# Side-chain swaps in an antibody Fv modelled against azurin

The starting design was an antibody Fv whose VH and VL chains could not be placed reliably on the target, the bacterial copper protein azurin.

Starting design: VH: EVQLVESGGGLIQPGGSLRLSCAASGFDLKWYETSWVRQAPGKGLEWVSVIFHAGDTYYADSVKGRFTISRDNSKNTLYLQMSSLRAEDTAVYYCARPYFGALGYWGQGTMVTVSS VL: DIQMTQSPFTLSASVGDRVTITCRASQSIGNGLNWYQQKPGKAPKLLIYAADELQSGVPSRFSGSESGTDFTLTISSLQPEDFATYYCQQSNPSNPTFGQGTKVEIK

Azurin: MKKAITLLFLSTLAAPALADECALVIEGNDAMQYNLKEMSVPATCKEVTVTLNHTGKMPVTAMGHNWALATTADYQAVATAGMSAGADNNYLPKDDPRVLAHTKLVGGGESTSVTFKTDGLAGKDLTFFCSFPGHFAMMKGTFKVG

Folding the sequences together gives this model.
Amino acid sequence: MKKAITLLFLSTLAAPALADECALVIEGNDAMQYNLKEMSVPATCKEVTVTLNHTGKMPVTAMGHNWALATTADYQAVATAGMSAGADNNYLPKDDPRVLAHTKLVGGGESTSVTFKTDGLAGKDLTFFCSFPGHFAMMKGTFKVG
Amino acid sequence: EVQLVESGGGLIQPGGSLRLSCAASGFDLKWYETSWVRQAPGKGLEWVSVIFHAGDTYYADSVKGRFTISRDNSKNTLYLQMSSLRAEDTAVYYCARPYFGALGYWGQGTMVTVSS
Amino acid sequence: DIQMTQSPFTLSASVGDRVTITCRASQSIGNGLNWYQQKPGKAPKLLIYAADELQSGVPSRFSGSESGTDFTLTISSLQPEDFATYYCQQSNPSNPTFGQGTKVEIK
């Protein structure tokens, strides 16, 4: 009787506020551009959710976008290797540990999300990019944990 | 080394047809959006057409319905089929490959002259 | 179509001069603006991509900048090999458009 009331109040205060700080939104368009050059989350985020919105109209086969994360040292090699991996692998090398997180590819008017853990990412020099062939040159930016 | 070599230009009468070729080497054509760009004598640059690696095509309004871009990935060759040619199509035609979202690699061009 | 208005059409300059060429987009294009150099009888050559990124091998006297829809190519000290025609281009991959060109001539 007395115990049920105390437990209800404790569980409702903790969850919603922390999720918003760790949820990021980015857009990609038909001009082969992200709307952001930088993304960051506090070091207190143990998980991050990134949502990519494709604001254009072009099909995924011509202007596909994703959001992929690698170290800044690795991202260009990952994107280059991804070209031959094909659309079925989201133009990313399959099972490659250099790919720290990625969404699927989307075309105009579509959205996609990825949730990933920040273990070992705080303080690292990270780059987010689109791996659709040729896009990483224009569609890239820095990612920071902390 | 990335190279692009255009061929197939020449003198043609109005209403005629011509196919241009662009032989690519040093990269696989199938992985890049590749373009045709033209330049009339003494004039500026005009984009003509692009084919994306998955096969989607786009055209400038000035050539839409008359020109067809295509490629043969087994020959690493880009094509421009031109039909219903007009005097204003007289130009040097370049093929180009992207570099960081720009037209980073260009051929030396092939001349098309449309004249009576 | 996004129209690119380039000025001036012709520019006379001496070796050592600072040269500025401008290009205005008819609508927002972000940093999707490229600069090309073309010499007579030659194909265009990429100088600058993404508004301000120098292509490999381009001398540091070339620079690009942007303010809203206005883009600028600057040559800080003109050299004899820089006499050429310069084009801007907005980089929409399904419908790129070029400026009209700026011919830089020796004074």
């Amino acid at each position: 009787m007395k115990k049920a009331i105390t437990l209800l109040f404790l569980s409702t205060l903790a969850a919603p506020a922390l999720a918003d700080e760790c949820a990021l939104v980015i857009e990609g368009n038909d001009a082969m551009q992200y709307n952001l050059k930088e993304m960051s989350v506090p070091a207190t985020c143990k998980e991050v959710t990134v949502t990519l919105n494709h604001t254009g109209k072009m099909p995924v086969t011509a202007m596909g976008h994703n959001w992929a994360l690698a170290t800044t040292a690795d991202y260009q090699a990952v994107a280059t290797a991804g070209m031959s991996a094909g659309a079925d692998n989201n133009y990313l090398p399959k099972d490659d540990p250099r790919v720290l997180a990625h969404t699927k590819l989307v075309g105009g008017g579509e959205s996609t999300s990825v949730t990933f853990k920040t273990d070992g990412l705080a303080g690292k020099d990270l780059t987010f990019f689109c791996s659709f062939p040729g896009h990483f040159a224009m569609m890239k930016g820095t990612f920071k944990v902390g | 080394e990335v190279q692009l070599v255009e061929s197939g230009g020449g003198l043609i009468q109005p209403g005629g047809s011509l196919r241009l070729s662009c032989a690519a080497s040093g990269f696989d054509l199938k992985w890049y959006e590749t373009s045709w760009v033209r330049q009339a004598p003494g004039k500026g640059l005009e984009w003509v057409s692009v084919i994306f690696h998955a096969g989607d095509t786009y055209y400038a309004d000035s050539v839409k319905g008359r020109f067809t871009i295509s490629r043969d990935n087994s020959k690493n060759t880009l094509y421009l089929q031109m039909s219903s040619l007009r005097a204003e199509d007289t130009a040097v035609y370049y093929c180009a490959r992207p570099y960081f979202g720009a037209l980073g690699y260009w051929g030396q061009g092939t001349m098309v002259t449309v004249s009576s | 179509d996004i129209q690119m208005t380039q000025s001036p059409f012709t520019l006379s300059a001496s070796v050592g001069d600072r040269v500025t060429i401008t290009c205005r987009a008819s609508q927002s294009i972000g940093n999707g603006l490229n600069w090309y150099q073309q010499k007579p009888g030659k194909a265009p050559k990429l100088l600058i991509y993404a508004a301000d990124e120098l292509q490999s091998g381009v001398p540091s006297r070339f620079s690009g900048s942007e303010s809203g829809t206005d883009f600028t190519l600057t040559i800080s000290s003109l050299q004899p090999e820089d006499f050429a025609t310069y084009y801007c281009q907005q980089s929409n991959p399904s419908n790129p458009t070029f400026g009209q060109g700026t011919k830089v001539e020796i004074k």

All structures and outcomes here were predictions, untested by experiment. Numbering runs sequentially along each chain, and residues without a VH or VL label belong to azurin. Each round was built on and compared with the reference, the best design up to that point.

## CDR-H3, CDR-H2 and the VL loops

In round 1, following VH F100N and VL I29T, predicted binding was enhanced, and this variant became the reference. A defined complex emerged, with VH Asn100 against Ala137 and VL Thr29 making no lasting contact. A small polar side chain may have fitted beside Ala137 better than a phenyl ring, but neither swap was tested alone.

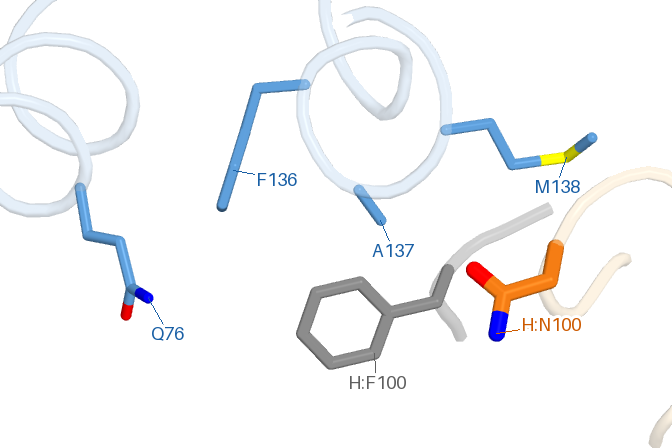
VH F100N near Ala137 and Met138, with the old side chain gray, the new one orange and azurin residues blue. Dashes in these pictures mark polar contacts in a single prediction; the text follows the consensus of the predictions, so the two can differ.

As far as modelled binding went, VH F52W in round 2 was highly detrimental. VH Phe52 had rested against Met58 and Ala62, whereas the variant had no dependable placement and was dropped. The larger indole may have overfilled this nonpolar patch.

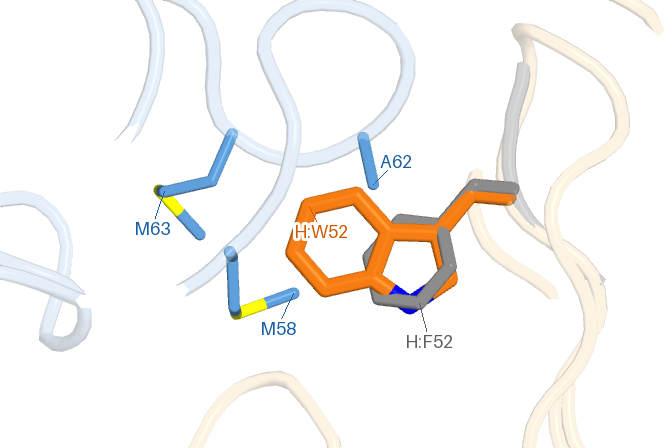
VH F52W laid onto the earlier pose, with Met58, Ala62 and Met63.

For round 3, VH H53F with VL N31D and N92D, the computation gave much weaker binding. VH His53 had touched and hydrogen-bonded to Tyr91, VL Asn31 had grazed Gln33, and VL Asn92 had lacked a consistent partner. The complex became uncertain, perhaps partly because phenylalanine cannot form that hydrogen bond. The reference stood.

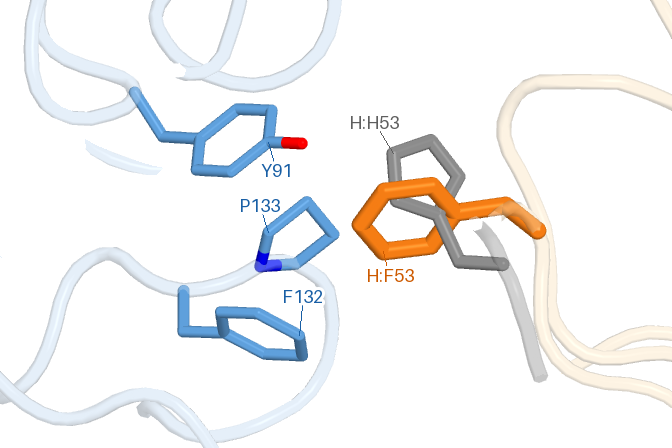
VH H53F beside Tyr91, Phe132 and Pro133.

Round 4 modified the binder through VH F52L and N100P, and predicted affinity fell sharply. The contacts of VH Phe52 with Met58 and Ala62, and of VH Asn100 with Ala137, could no longer be assigned. Leucine lacks a flat aromatic face and proline constrains the backbone, so either could have been responsible. Neither was kept.

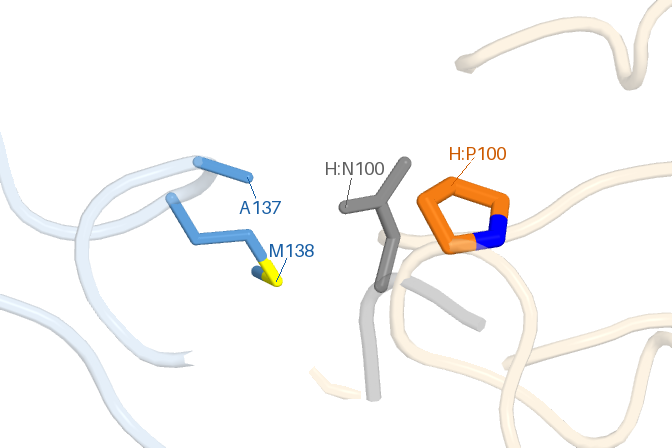
VH N100P laid onto the earlier pose, with Ala137 and Met138.

Under VH N100K and G101P in round 5, expected affinity went down. VH Asn100 had met Ala137 while VH Gly101 brushed Met32 and Met138, but the variant found no clear orientation and was discarded. A charge and a rigid ring may have suited this nonpolar surface poorly.

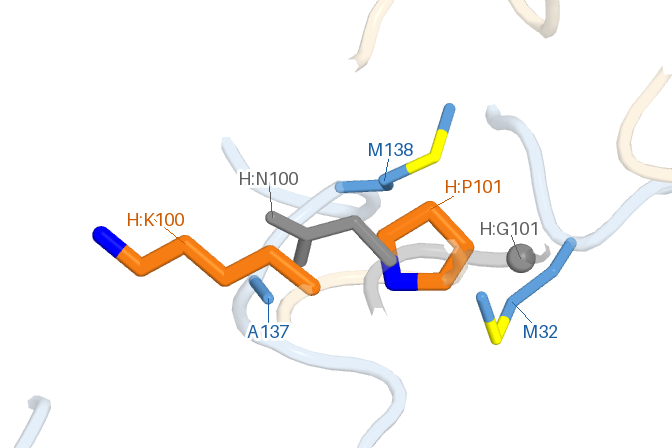
VH N100K and G101P near Met32, Ala137 and Met138.

In round 6, VH H53E and VL N31H within the binding region strongly disfavored predicted binding. The reference, which stood, linked VH His53 to Tyr91 and brought VL Asn31 just within reach of Gln33. The variant could not be positioned with confidence, possibly because a carboxylate was costly to bury among aromatic residues.

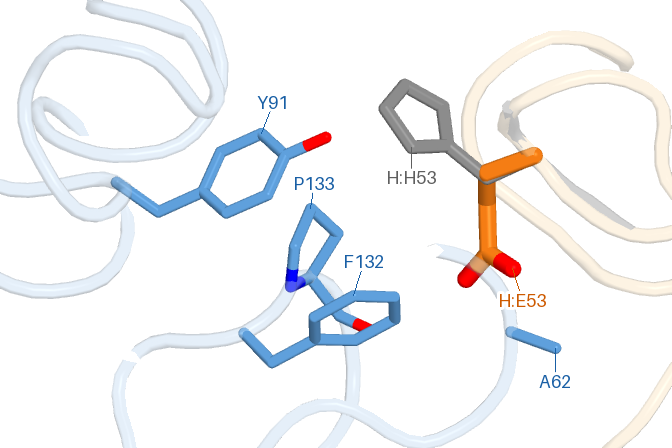
VH H53E beside Tyr91, Phe132 and Pro133.

## CDR-H1, CDR-L1 and the second loops

In round 7, following VH E33Y with VL G30I and N31G, modelled binding was enhanced, and all three were carried forward. Both VL positions had only skimmed Gln33. Now VL Ile30 leaned on Asn29, and VL Gly31 formed a backbone hydrogen bond to Gln33, suggesting a closer approach of the loop. VH position 33 had no persistent contact before or after. Elsewhere, VH Trp31 and VH His53 gained contact with Pro133, and VL Tyr49 with Met138. No single swap could be credited.

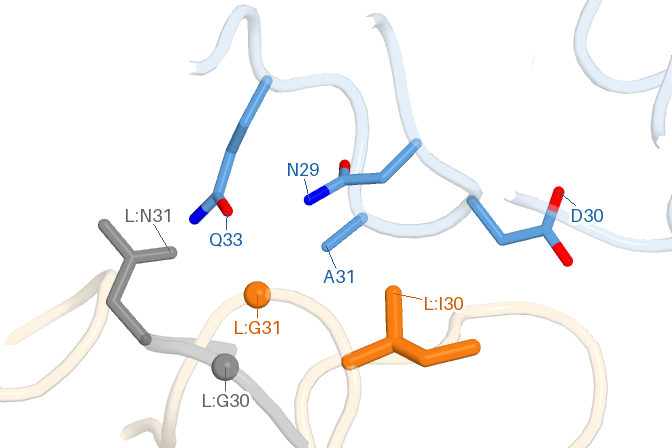
VL N31G and G30I near Asn29 and Gln33, with the old binder laid onto the new pose.

For predicted binding, VH F52R in round 8 was severely detrimental and was rejected. The fit of VH Phe52 against Met58 and Ala62 gave way to an unresolved complex. Charged arginine was probably a poor match for these hydrophobic side chains.

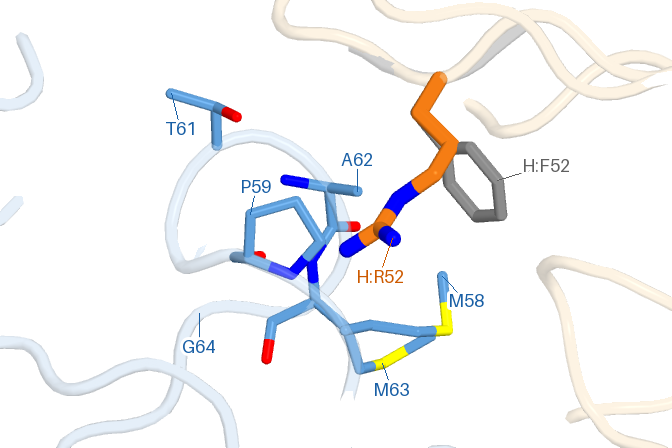
VH F52R laid onto the earlier pose, with Met58, Ala62 and Met63.

Weaker binding was computed for VL E53Y in round 9, and the glutamate stayed. Its salt bridge with Lys37 was replaced in the variant by a hydrogen bond and packing against the same lysine, which apparently did not make up for the charge pairing. Packing was also lost between VH His53 and Tyr91, and between VH Asp56 and Thr61.

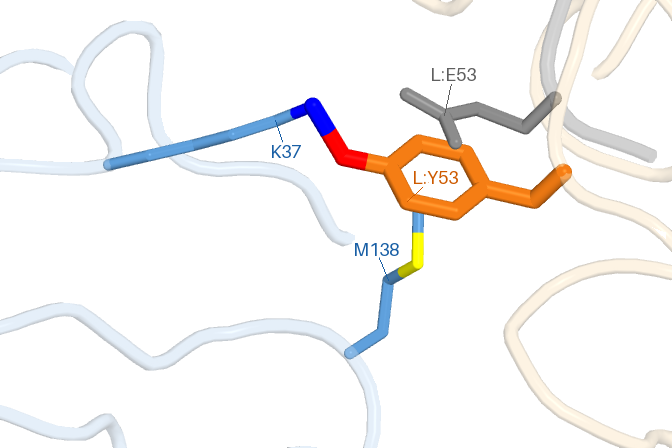
VL E53Y near Lys37 and Met138.

## Loops facing Asn29–Gln33 and Met58–Met63

Round 10 altered the binder through VH G101S and VL G31N, and modelled affinity fell steeply. VH Gly101 had lightly touched Ala31 and Met32, and the VL Gly31 backbone had bonded to Gln33. The variant lacked a credible pose and was set aside. Either site may have needed glycine's small size or backbone freedom.

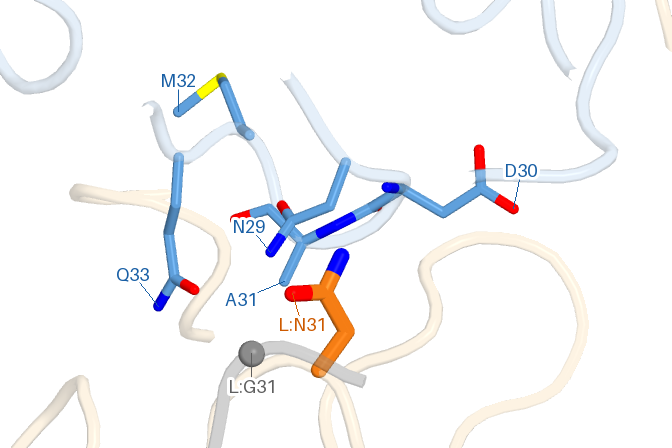
VL G31N laid onto the earlier pose, with Asn29, Ala31 and Gln33.

Under VH D56A with VL I30V and N92R in round 11, predicted affinity went far down. VH Asp56 had hydrogen-bonded to Thr61 and lain against it and Ala62, VL Ile30 had met Asn29, and VL Asn92 had grazed Asp30 and Met58. No reliable arrangement remained, whether from the missing hydrogen bond, the shorter valine or the bulky arginine. The reference was retained.

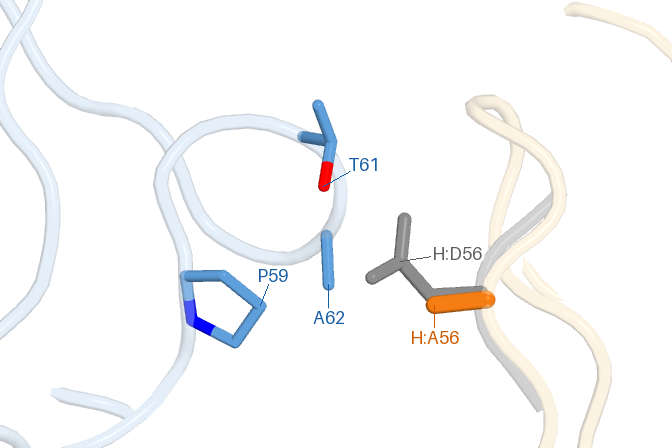
VH D56A laid onto the earlier pose, with Pro59, Thr61 and Ala62.

In round 12, VH A54E and VL P93H at the interface greatly disfavored computed binding and were dropped. VH Ala54 had sat against Thr61, and VL Pro93 against Met58 and Met63. Larger, polar replacements left the docking uncertain, plausibly by crowding these close contacts.

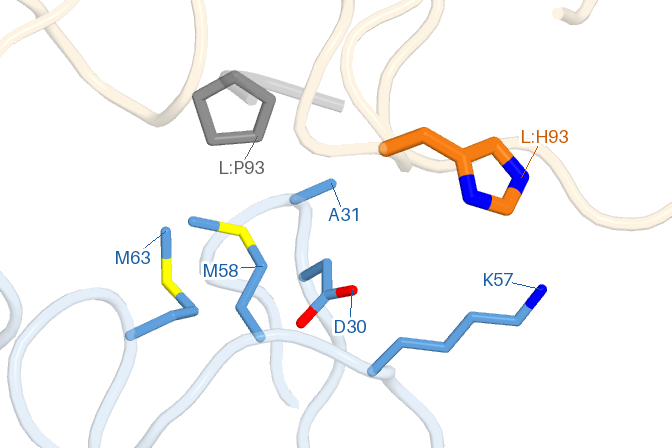
VL P93H laid onto the earlier pose, with Asp30, Met58 and Met63.

In round 13, following VH G101Q and VL G31Q, expected binding was much reduced. Neither the slight contact of VH Gly101 with Ala31 and Met32 nor the bond from VL Gly31 to Gln33 could be established afterward. This again suggested little room at one or both sites, and the glycines stayed.

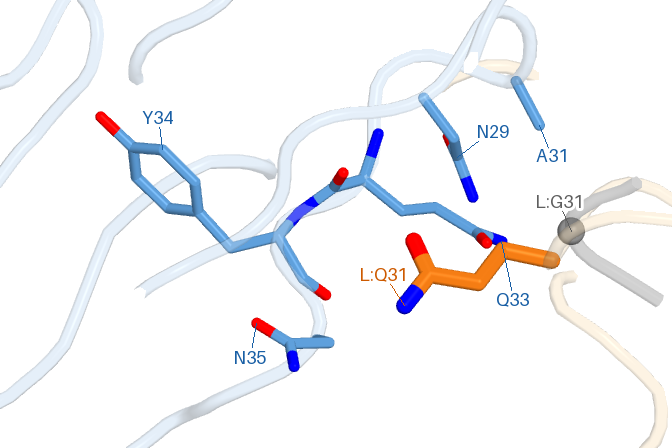
VL G31Q laid onto the earlier pose, with Asn29, Ala31 and Gln33.

As for predicted binding, round 14, combining VH A54D and N100D with VL I30H, was very detrimental. VH Ala54 had contacted Thr61, VH Asn100 had by now only brushed Met138, and VL Ile30 had adjoined Asn29. The variant had no settled position and was discarded. Stripping water from the new charges may have been costly.

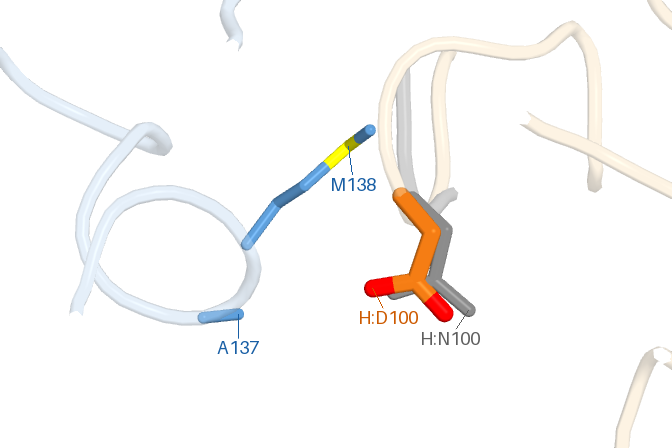
VH N100D laid onto the earlier pose, with Ala137 and Met138.

## The VL framework and surrounding loops

For round 15, VH Y99D with VL Y49I, the computation gave tighter binding, making this the reference. Framework residue VL Ile49 lay against Met138 as the tyrosine had, and VH position 99 held no stable contact in either form. An aliphatic side chain may have suited methionine, but the contacts did not explain the gain. The packing lost in round 9, VH His53 with Tyr91 and VH Asp56 with Thr61, disappeared here too, so it seemed dispensable.

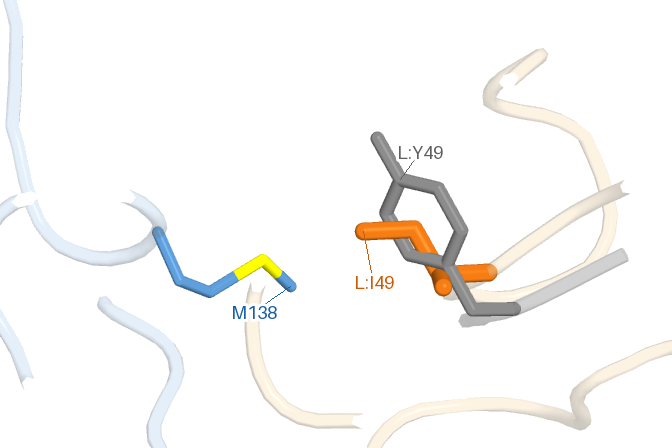
VL Y49I beside Met138.

Round 16 changed the binder through VH D56T and VL I30M, and predicted affinity fell. VH Thr56 still touched Ala62 but lacked the aspartate's hydrogen bond to Thr61, while VL Met30 reached beyond Asn29 to Asp30 and Gly56. The lost bond may have outweighed the broader contact. Neither swap was kept.

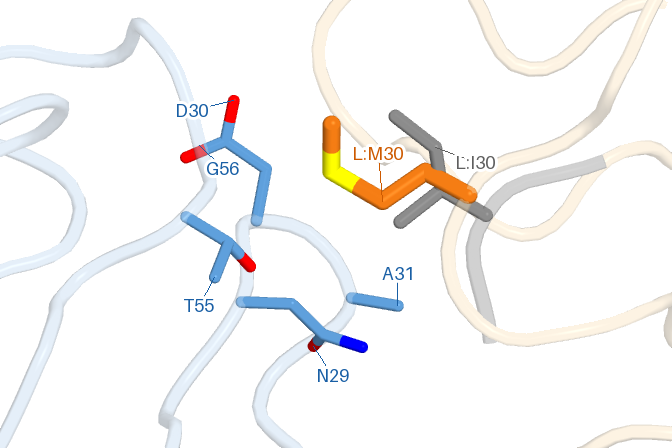
VL I30M near Asn29, Asp30 and Gly56.

Under VL P96S in round 17, modelled affinity went up, and the swap was retained. Neither proline nor serine consistently touched azurin, so any effect was presumably indirect, perhaps through the shape of CDR-L3.

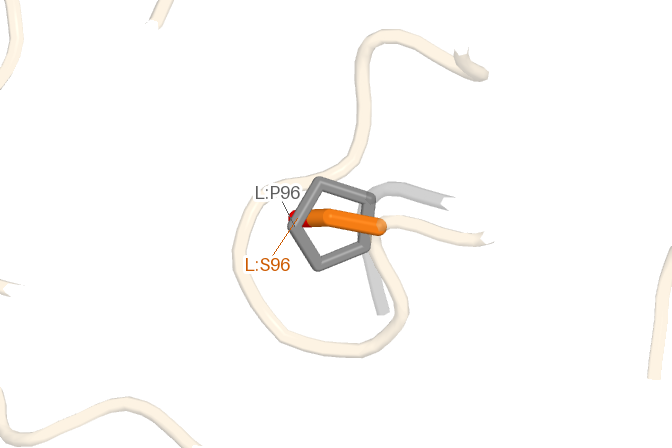
VL P96S, with no azurin residue close enough to be drawn.

## The whole interface

The round 17 design was the best overall, with a confidently modelled interface and far better predicted binding than the start. It carried VH E33Y, Y99D and F100N, and VL I29T, G30I, N31G, Y49I and P96S.

Final design: VH: EVQLVESGGGLIQPGGSLRLSCAASGFDLKWYYTSWVRQAPGKGLEWVSVIFHAGDTYYADSVKGRFTISRDNSKNTLYLQMSSLRAEDTAVYYCARPDNGALGYWGQGTMVTVSS VL: DIQMTQSPFTLSASVGDRVTITCRASQSTIGGLNWYQQKPGKAPKLLIIAADELQSGVPSRFSGSESGTDFTLTISSLQPEDFATYYCQQSNPSNSTFGQGTKVEIK

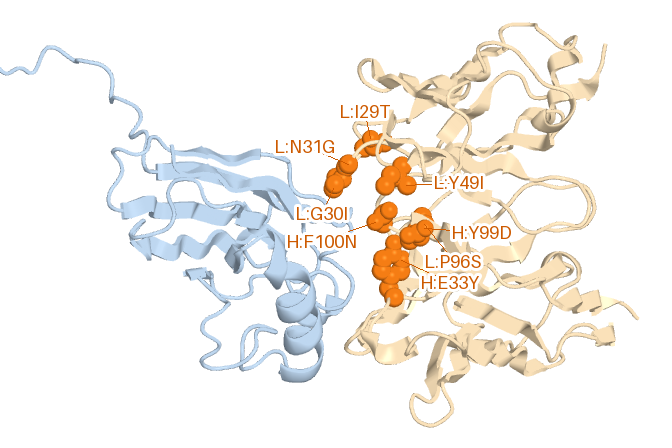
The final complex, with azurin pale blue, the binder pale orange and side chains that differ from the start as orange spheres.

The predictions favored close-fitting cover of azurin's nonpolar surface. VH Phe52 met Met58 and Ala62, VL Ser94 and VL Pro93 met Met58 and Met63 respectively, and hydrophobic VL Ile49 met Met138. Rings covered the Phe132–Gly134 loop: VH Trp31, which also reached Met83, VH Tyr32 and VH His53.

The favored polar partners were VH His53 for Tyr91, VH Asp56 for Thr61, acidic VL Glu53 for Lys37, and the VL Gly31 backbone for Gln33, with VL Ile30 alongside on Asn29.

The clearest swaps to avoid were tryptophan or arginine at VH 52 and tyrosine at VL 53. On the less direct evidence of combined swaps, the predictions also favored keeping VH Ala54, VH Gly101 and VL Gly31 small, preserving VH His53 and VL Pro93, and avoiding charge or proline at VH 100.